Target, a bacterial Mrr domain-containing protein (a type IV restriction endonuclease): MLTENDVIDRVCRYLKDTGWHIVSRATTTQTGYDIVATRQGVSAVELRVEAKGGTSSKQTTARFGKPFTSGQVPVHVAQALCTAIAMQAQPTQHGVVRVAMAFPDTKGHRKHVDRIEQGLRRLGVGVFWVDETGEVTVDAPWDV

Starting design, an 80-residue minibinder: SLEERARRVADRFSDKEEFSLAAFIRAVDEEFAGQPPSRKERAQVLALAYAQLMGSDDLPREDLIELGRYMLKVQGPLSQ

Computed backbone of the complex, before any changes:
Amino acid sequence: MLTENDVIDRVCRYLKDTGWHIVSRATTTQTGYDIVATRQGVSAVELRVEAKGGTSSKQTTARFGKPFTSGQVPVHVAQALCTAIAMQAQPTQHGVVRVAMAFPDTKGHRKHVDRIEQGLRRLGVGVFWVDETGEVTVDAPWDV
Amino acid sequence: SLEERARRVADRFSDKEEFSLAAFIRAVDEEFAGQPPSRKERAQVLALAYAQLMGSDDLPREDLIELGRYMLKVQGPLSQ
Repeated sequence: MLTENDVIDRVCRYLKDTGWHIVSRATTTQTGYDIVATRQGVSAVELRVEAKGGTSSKQTTARFGKPFTSGQVPVHVAQALCTAIAMQAQPTQHGVVRVAMAFPDTKGHRKHVDRIEQGLRRLGVGVFWVDETGEVTVDAPWDV
Repeated sequence: SLEERARRVADRFSDKEEFSLAAFIRAVDEEFAGQPPSRKERAQVLALAYAQLMGSDDLPREDLIELGRYMLKVQGPLSQ
């Protein structure tokens, strides 16, 4: 089961492999973004990603290292969505902002993201899926 | 449950009540009438209700964006 850091790491690898430069990841608090990446090209693009894991990474919880319950998954999806919309509204020094969420590719996460799919399309929010083998797939209304 | 509270709030704005940010915030707070929620519980209900409204096509894009900006304040800084 993937932690949030596992999800971040795999998305960062995918982005590097597909031509993005990673500006920052989870360890920076100045921007609040789990991943910030830029792409070189005709027009500058800044991608901001909010990630959630499938297991608790906080050592102080009774469930550290265990899968989140089915009741926690919709909360995590909703929280990530709110963060993504907030990230989209913040200024950039680059030309275009793209935002996405990232989740473990599980039936639970898929179910709850499907419920908000139309809103994600309307607001331009992408989704990165990370499976247990580390493979990443992307559902985005913009080009990756 | 927090999900049931959130569902009731979101349902008010599907076809029943005219949406405004103030009305949405009030609706969430009314779900906790009688005993104030923790900051975390309130933020979770707000987020869940927002996600349901996103999925229903009941609000225009501008209202969804305005609500999302409010949610930033509720969840705390995004490292700002």

The site on the target was largely helical. One stretch, running from Pro74 through Val75, Ala78, Leu81 and Cys82 to Ala86, offered mostly small or nonpolar side chains. A second supplied Ile116, Gly119, Leu120 and Leu123, along with the positively charged Arg115 and Arg122. All structures described here were models of the binder with its target, and all outcomes were computed from them rather than measured.

The starting binder engaged this surface mainly through its third and fourth helices. On the third, Gln44, Ala47, Leu48, Tyr50 and Ala51 lay along the target between Pro74 and Cys82, while Met54 reached target Leu81, Gly119, Leu120 and Leu123. Binder Asp57, in the connecting loop, formed a salt bridge with target Arg122. On the fourth helix, Met71, Leu72 and Gln75 met target Cys82, Ala86 and Thr83, respectively. Each new design was made from the running best, initially this starting binder, and compared with it.

## Design 1: position 51

Leucine in place of Ala51, on the binder's third helix, was predicted to boost binding. Alanine had touched only target Ala78, whereas leucine also reached Pro74, Val77 and Ile116. The larger nonpolar side chain probably filled space that a methyl group had left empty, linking the two stretches of the site.

The binder also shifted on the target. Its Gln44 gained contact with target Gly71, and its Ala47 moved from target Ala78 to Val75, while its Leu59 lost a backbone hydrogen bond to target Arg122. Some of the effect may therefore have come from the new position. Leu51 was carried forward.

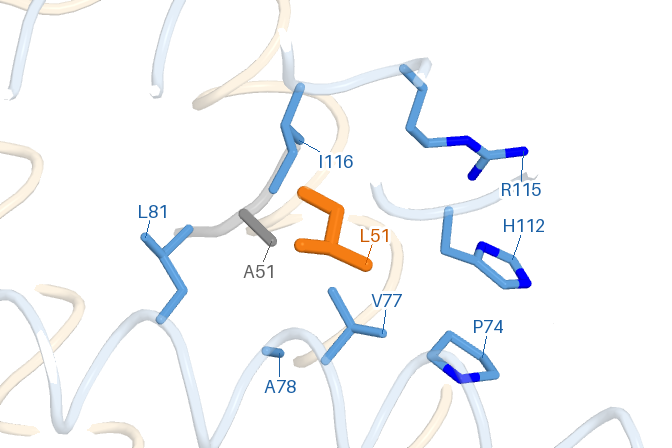
Leucine in place of binder Ala51 near target Pro74, Val77, Ala78 and Ile116, with the old side chain in gray, the new one in orange and target residues in blue. Only one of the repeated predictions is pictured each time, with dashes for its possible hydrogen bonds; the description keeps to bonds found in a majority of the models.

## Design 2: positions 50 and 57

With arginine in place of Tyr50 and asparagine in place of Asp57, the binder was predicted to bind much more weakly. No reliable arrangement of the complex emerged, so only the former contacts could guide an explanation. Tyr50, on the third helix, had rested against target Leu81 and Cys82, a nonpolar patch better suited to an aromatic ring than to a charged group. Asp57 had paired with target Arg122, and neutral asparagine could not supply that charge attraction. Either change, or both, could have been responsible, and neither was kept.

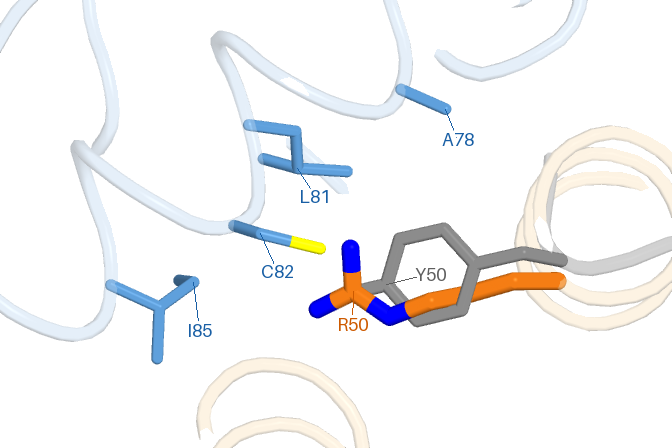
Arginine in place of binder Tyr50, with target Ala78, Leu81, Cys82 and Ile85.

## Design 3: positions 54 and 72

The calculation strongly favored valine in place of Met54 together with histidine in place of Leu72. On the third helix, valine retained methionine's contacts with target Leu81, Ile116 and Gly119 but did not reach Leu123. On the fourth, histidine covered target Cys82 and Thr83, as leucine had in the running best, and extended to Ala86. Binder Leu59 recovered its backbone hydrogen bond to target Arg122. Binder Arg61 left target Gln88 and Leu123 and hydrogen-bonded to the backbone of Arg122.

A compact valine may have let the helix settle against the target around Gly119, which has no side chain, and histidine may have suited a surface that included the polar Thr83. The two contributions could not be separated. Both changes entered the running best.

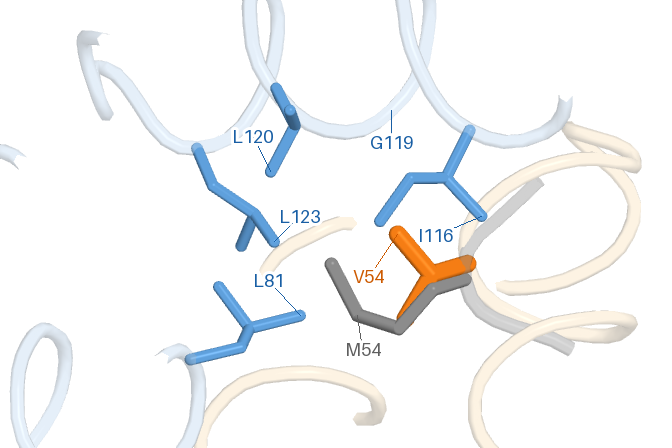
Valine in place of binder Met54, with target Leu81, Ile116, Gly119, Leu120 and Leu123.

## Design 4: positions 48 and 51

Phenylalanine in place of Leu48, combined with arginine in place of Leu51, was expected to reduce affinity sharply. Both lay on the binder's third helix. Phenylalanine kept the contact with target Pro74 and added Val75, while arginine held on to target Ala78 and Ile116 but lost Pro74 and Val77. Nearby, binder Gln44 and Ala47 lost their contacts with target Gly71 and Val75, respectively, although new ones formed farther along the site, at Leu123 and Ala89.

A charged side chain among the nonpolar residues that had surrounded Leu51 was a plausible cause, since burying a charge without a partner is costly. The bulk of phenylalanine may also have contributed. Both leucines were retained.

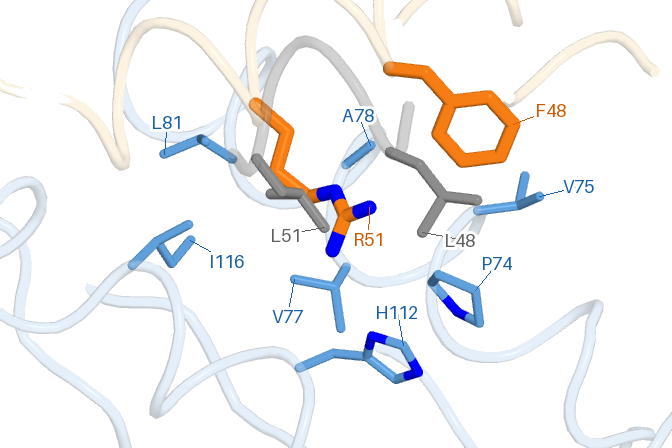
Arginine in place of binder Leu51 and phenylalanine in place of Leu48, with target Pro74, Val75, Val77, Ala78 and Ile116.

## Design 5: position 71

Alanine in place of Met71, on the fourth helix, was predicted to stabilize the complex. Both side chains touched target Cys82, so the differences in contact lay elsewhere. Binder Leu48 gained target Val75, and binder Val54 and Leu64 both gained target Leu123. In exchange, binder Gln44, Ala47 and Leu51 lost target Gly71, Val75 and Val77, respectively.

This redistribution suggested that methionine had been bulkier than the space beside Cys82 required, and that a small nonpolar residue let the helices seat more comfortably. The design with Ala71 became the running best.

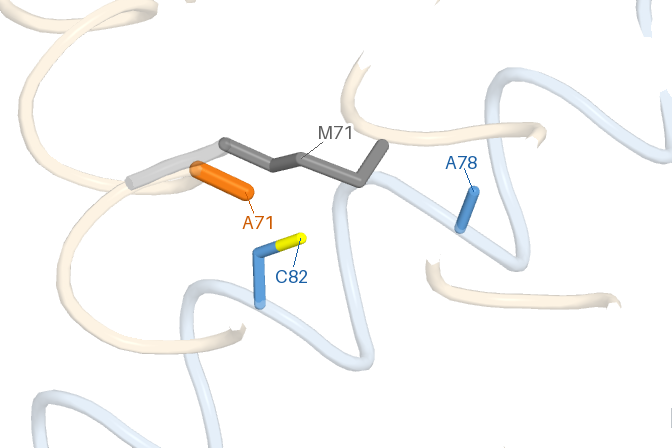
Alanine in place of binder Met71, with target Ala78 and Cys82.

## Design 6: position 3

Arginine in place of Glu3 left predicted binding essentially unchanged. In the running best, this residue of the binder's first helix only grazed target Gly71 and Pro74, and arginine grazed Gly71 alone. Neither side chain had a charged partner on the target, which probably explained why reversing the charge mattered so little. Glu3 stayed.

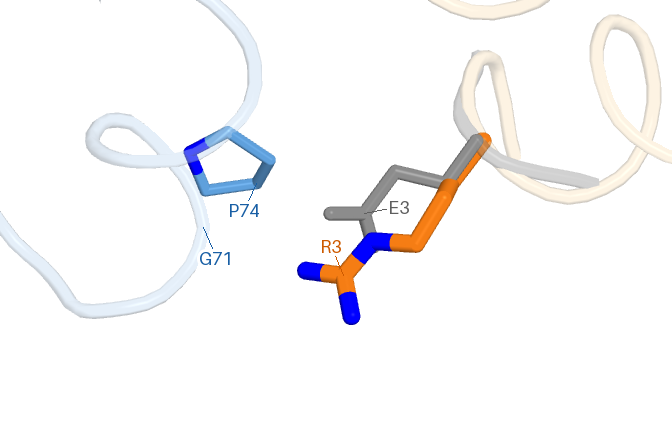
Arginine in place of binder Glu3, with target Gly71 and Pro74.

## Design 7: position 80

Lysine in place of Gln80 was neither favored nor disfavored by the calculation. This was the binder's C-terminal residue, in a loop beyond the fourth helix, and neither side chain made lasting contact with the target. The added positive charge apparently had nothing to act on, and the change was set aside.

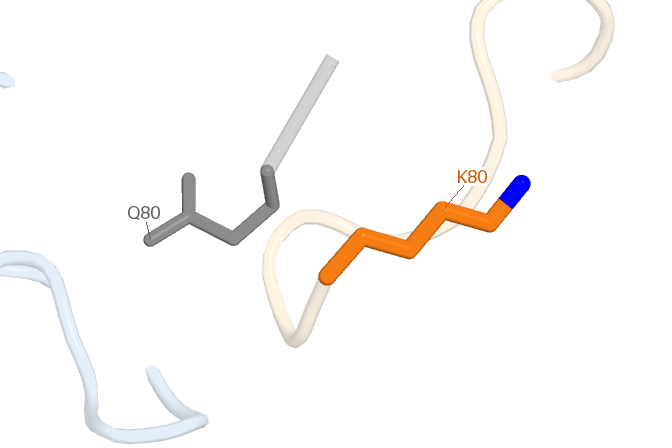
Lysine in place of binder Gln80, with the old binder laid onto the new pose and no target residue close enough to be drawn.

## Design 8: position 55

A binder with lysine in place of Gly55 was predicted to bind about as tightly as the running best. Glycine, on the third helix, had only brushed target Arg115 and Ile116. Lysine lay against both, but it also brought its positive charge close to that of Arg115. The added packing and the repulsion may have canceled each other. Gly55 was retained.

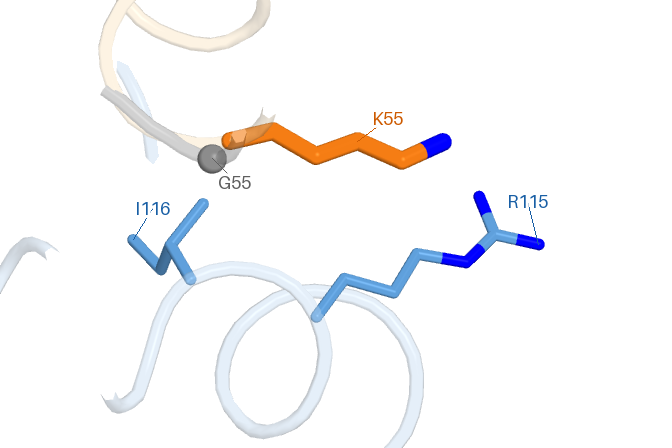
Lysine in place of binder Gly55, with target Arg115 and Ile116.

## Design 9: position 48

Tyrosine in place of Leu48 was predicted to diminish binding. Like leucine, it packed against target Pro74 and Val75, and it added a hydrogen bond to the backbone of target Gly71. However, binder Gln44, one helical turn away, lost its contact with target Val75.

The rigid ring may have crowded this end of the interface, and a hydrogen bond near the edge, where water competes, may have offered little in return. That reading was consistent with design 4, which also had an aromatic residue here, though alongside another change. Leu48 remained.

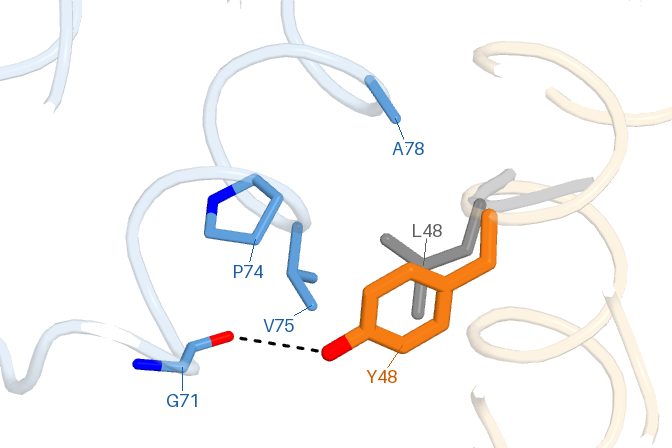
Tyrosine in place of binder Leu48, with target Gly71, Pro74, Val75 and Ala78.

## Design 10: position 69

No appreciable shift in affinity was expected from tyrosine in place of Arg69. On the binder's fourth helix, arginine had leaned on target Ala89, and tyrosine covered both Ala86 and Ala89. These small side chains probably offered a shallow surface on which a ring could bury little more than arginine did. The running best kept Arg69.

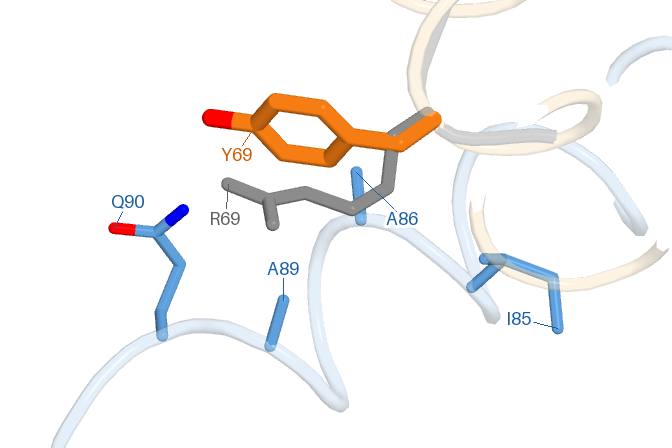
Tyrosine in place of binder Arg69, with target Ile85, Ala86, Ala89 and Gln90.

## Design 11: position 60

Methionine in place of Pro60 made little difference to the predicted stability of the complex. Both residues, in the loop between the binder's third and fourth helices, made only glancing contact with target Arg122. Binder Asp57 ceased to pack against that arginine but kept its salt bridge. The loop seemed to tolerate losing proline's rigidity, while methionine found no new surface to cover. The change was not adopted.

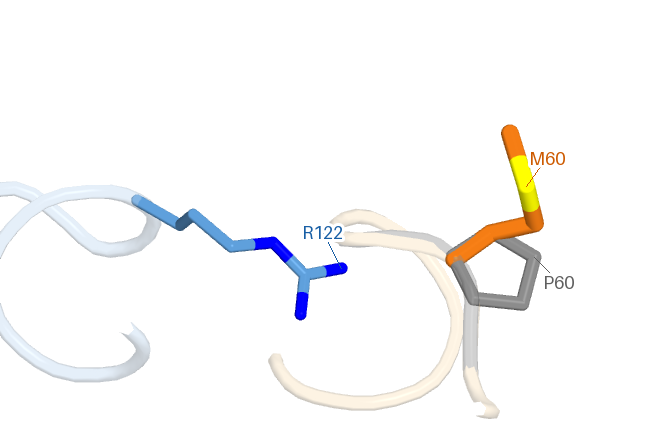
Methionine in place of binder Pro60, with target Arg122.

## Design 12: position 65

The calculation rated valine in place of Ile65 about level with the running best. Each of these branched side chains, on the fourth helix, lay only just within reach of target Ile85 and Leu123. The adjacent binder residue, Leu64, lost its contact with Leu123 at no evident cost. With so little of Ile65 engaged, shortening it by one carbon probably removed little of value. Isoleucine was kept.

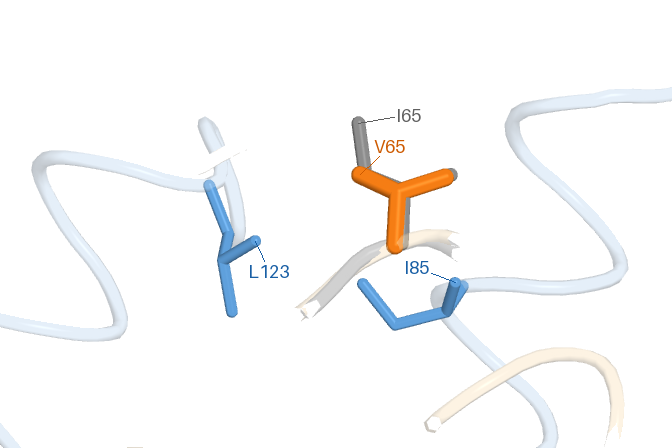
Valine in place of binder Ile65, with target Ile85 and Leu123.

## Design 13: position 54

Proline in place of Val54 was predicted to destabilize the complex severely. Valine had nestled against target Leu81, Gly119 and Leu123, but the proline variant could not be placed on the target with confidence. Proline lacks the backbone amide hydrogen that helical hydrogen bonding requires, and its ring constrains the chain. It may therefore have distorted the end of the third helix, just where the binder approached the target and led into the loop beside Arg122. Val54 was retained.

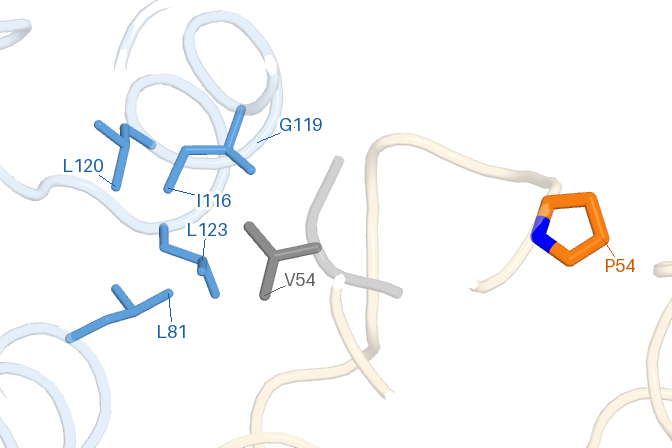
Proline in place of binder Val54, with the variant laid onto the earlier design's pose beside target Leu81, Ile116, Gly119, Leu120 and Leu123.

## Design 14: position 80

With valine in place of Gln80, the binder was expected to have much the same affinity. Like glutamine and lysine before it, valine formed no persistent contact with the target. Polar, charged and nonpolar residues had thus fared alike at the C terminus, as suited a position outside the interface. Gln80 stayed.

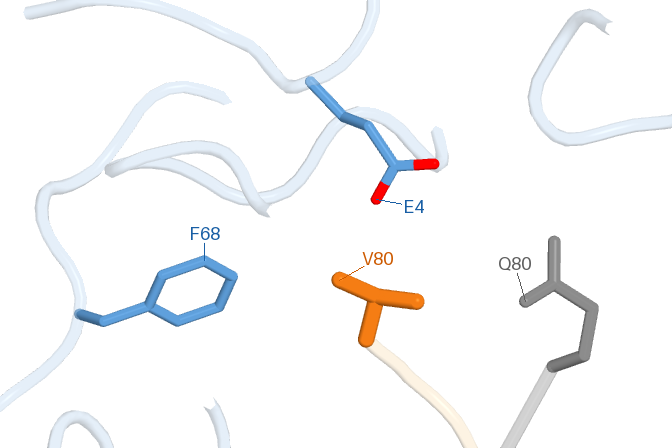
Valine in place of binder Gln80, with the old binder laid onto the new pose and target Glu4 and Phe68 drawn.

## Design 15: position 71

Aspartate in place of Ala71 was strongly disfavored by the calculation. Alanine had sat against target Cys82, whereas the aspartate variant yielded no dependable model of the complex. Size alone was an unlikely explanation, because the larger methionine had been accommodated here, if less favorably than alanine. More probably, the position could not accept a carboxylate, which would have had to shed water to lie against the cysteine. Aspartate also tends to support helices less well than alanine. Ala71 remained in the running best.

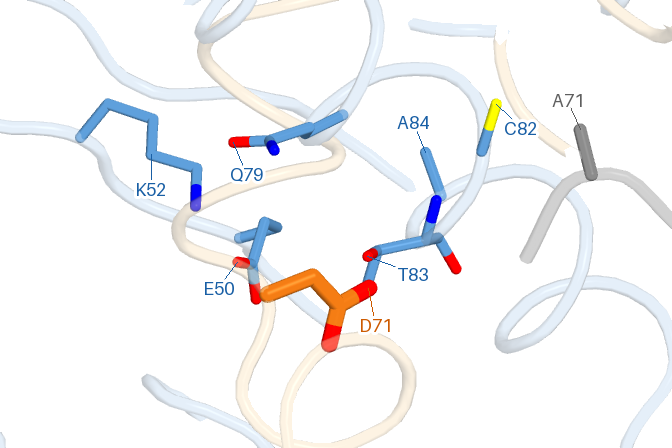
Aspartate in place of binder Ala71, with the variant laid onto the earlier design's pose near target Gln79, Cys82, Thr83 and Ala84.

## Design 16: positions 54 and 57

Histidine in place of Val54 and tryptophan in place of Asp57 were together predicted to diminish binding greatly. The binder's position on the target became too uncertain for new contacts to be read. Histidine put a polar ring where valine had fitted against target Leu81, Gly119 and Leu123, and tryptophan removed the charge that had paired with target Arg122.

As in design 2, the loss of Asp57 accompanied a large predicted setback, but each time another interface residue had changed too. The importance of the salt bridge was therefore suggested without being isolated. Neither change was kept.

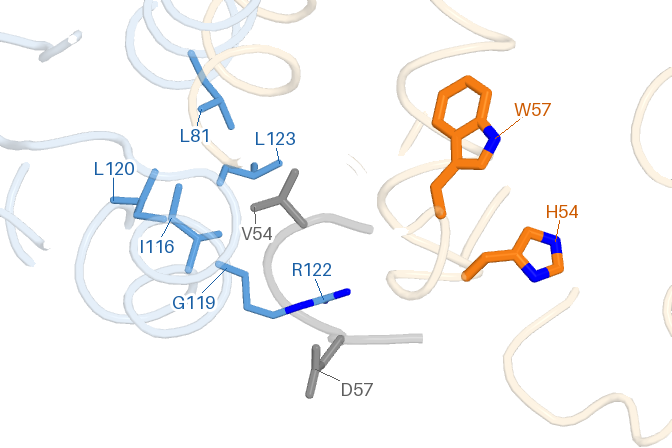
Histidine in place of binder Val54 and tryptophan in place of Asp57, with the variant laid onto the earlier design's pose near target Leu81, Gly119, Arg122 and Leu123.

## Design 17: position 69

Glutamate in place of Arg69 was predicted neither to boost nor to diminish binding appreciably. Where arginine had packed against target Ala89, glutamate merely skimmed Ile85 and Ala89. Binder Arg61 also gained a hydrogen bond to target Gln88. With positive, negative and aromatic side chains all performing similarly, position 69 appeared to be a permissive one at the rim of the interface. Arg69 was left as it was.

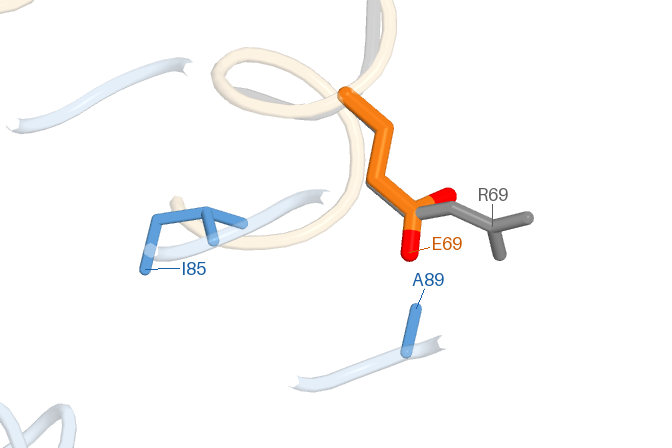
Glutamate in place of binder Arg69, with target Ile85 and Ala89.

## Design 18: position 61

Asparagine in place of Arg61, early in the fourth helix, gave a complex of about the same predicted stability. It preserved arginine's hydrogen bond to the backbone of target Arg122, added another to that residue, and packed against both Arg122 and Leu123. These extra contacts brought no clear benefit, for reasons that the contacts themselves did not reveal. The running best retained Arg61.

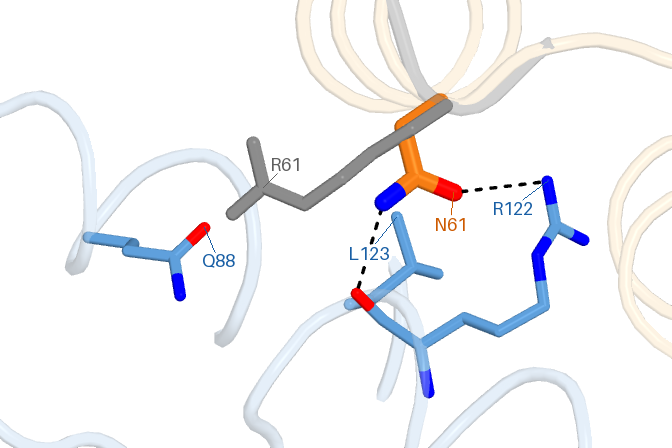
Asparagine in place of binder Arg61, with target Gln88, Arg122 and Leu123.

## Design 19: positions 64 and 75

A design with tyrosine in place of Leu64 and aspartate in place of Gln75 was expected to match the running best closely in affinity. Both positions lay on the fourth helix. Tyrosine rested on target Leu123, as leucine had. Aspartate kept glutamine's contact with target Gln79 and added a hydrogen bond to it, while binder Tyr50 gained contact with target Ile85. Both changes may have been nearly neutral, or their effects may have offset each other. Neither was carried forward.

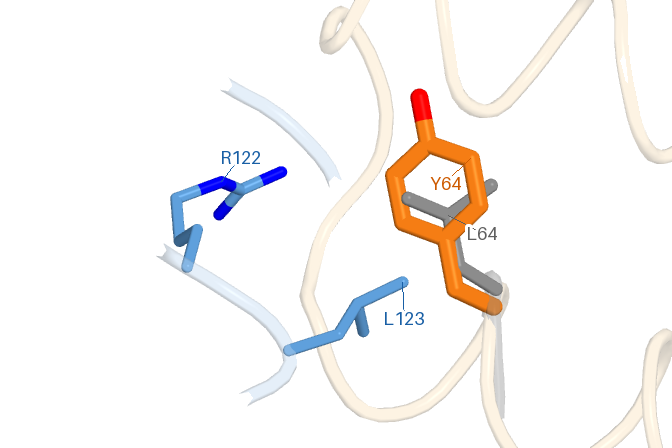
Tyrosine in place of binder Leu64, with target Arg122 and Leu123.

## The resulting binder

The best design overall was design 5, which carried leucine in place of Ala51, valine in place of Met54, alanine in place of Met71 and histidine in place of Leu72. It was predicted to bind much more tightly than the starting binder, and its interface was modeled with confidence.

Its sequence: SLEERARRVADRFSDKEEFSLAAFIRAVDEEFAGQPPSRKERAQVLALAYLQLVGSDDLPREDLIELGRYAHKVQGPLSQ

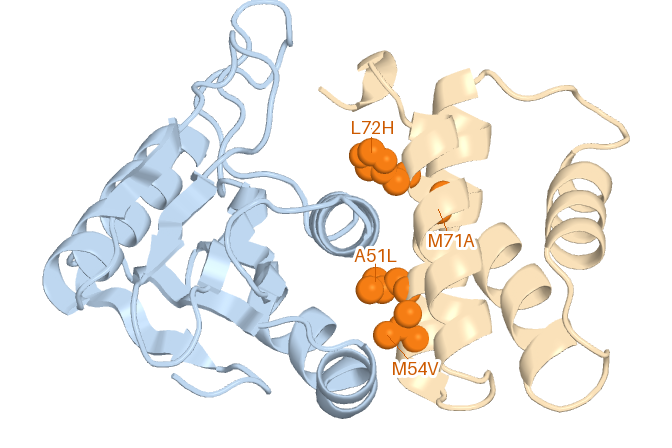
The whole final complex, with the target in pale blue, the binder in pale orange and the side chains that differ from the start as orange spheres.

## What the predictions favored for this target

The predictions favored a nonpolar face on the binder's third helix, with side chains sized to the target surface. Leucine was preferred to alanine at position 51, where it spanned target Pro74, Ala78 and Ile116, and to tyrosine at position 48, over target Pro74 and Val75. Binder Tyr50 covered target Leu81 and Cys82, and the compact Val54 lay against target Leu81, Gly119 and Leu123. On the fourth helix, position 71 did best with a small, uncharged residue against target Cys82, next to His72 over target Cys82, Thr83 and Ala86. Val54 and His72 were supported only as a pair.

The principal polar anchor in the models was target Arg122, held by a salt bridge from binder Asp57 and by hydrogen bonds involving binder Leu59 and Arg61. The results argued for keeping an acidic residue at position 57, although it was never changed alone.

The calculation argued against proline at binder position 54, aspartate at 71 and tyrosine at 48. Arginine at 50 or 51 and histidine at 54 were also suspect, on the evidence of paired changes. Binder positions 3, 55, 60, 61, 65, 69 and 80, and the pair 64 and 75, tolerated the changes tried without predicted gain. Overall, the predictions favored a close, uncharged fit at the center of the site over additional contacts or hydrogen bonds around its edge.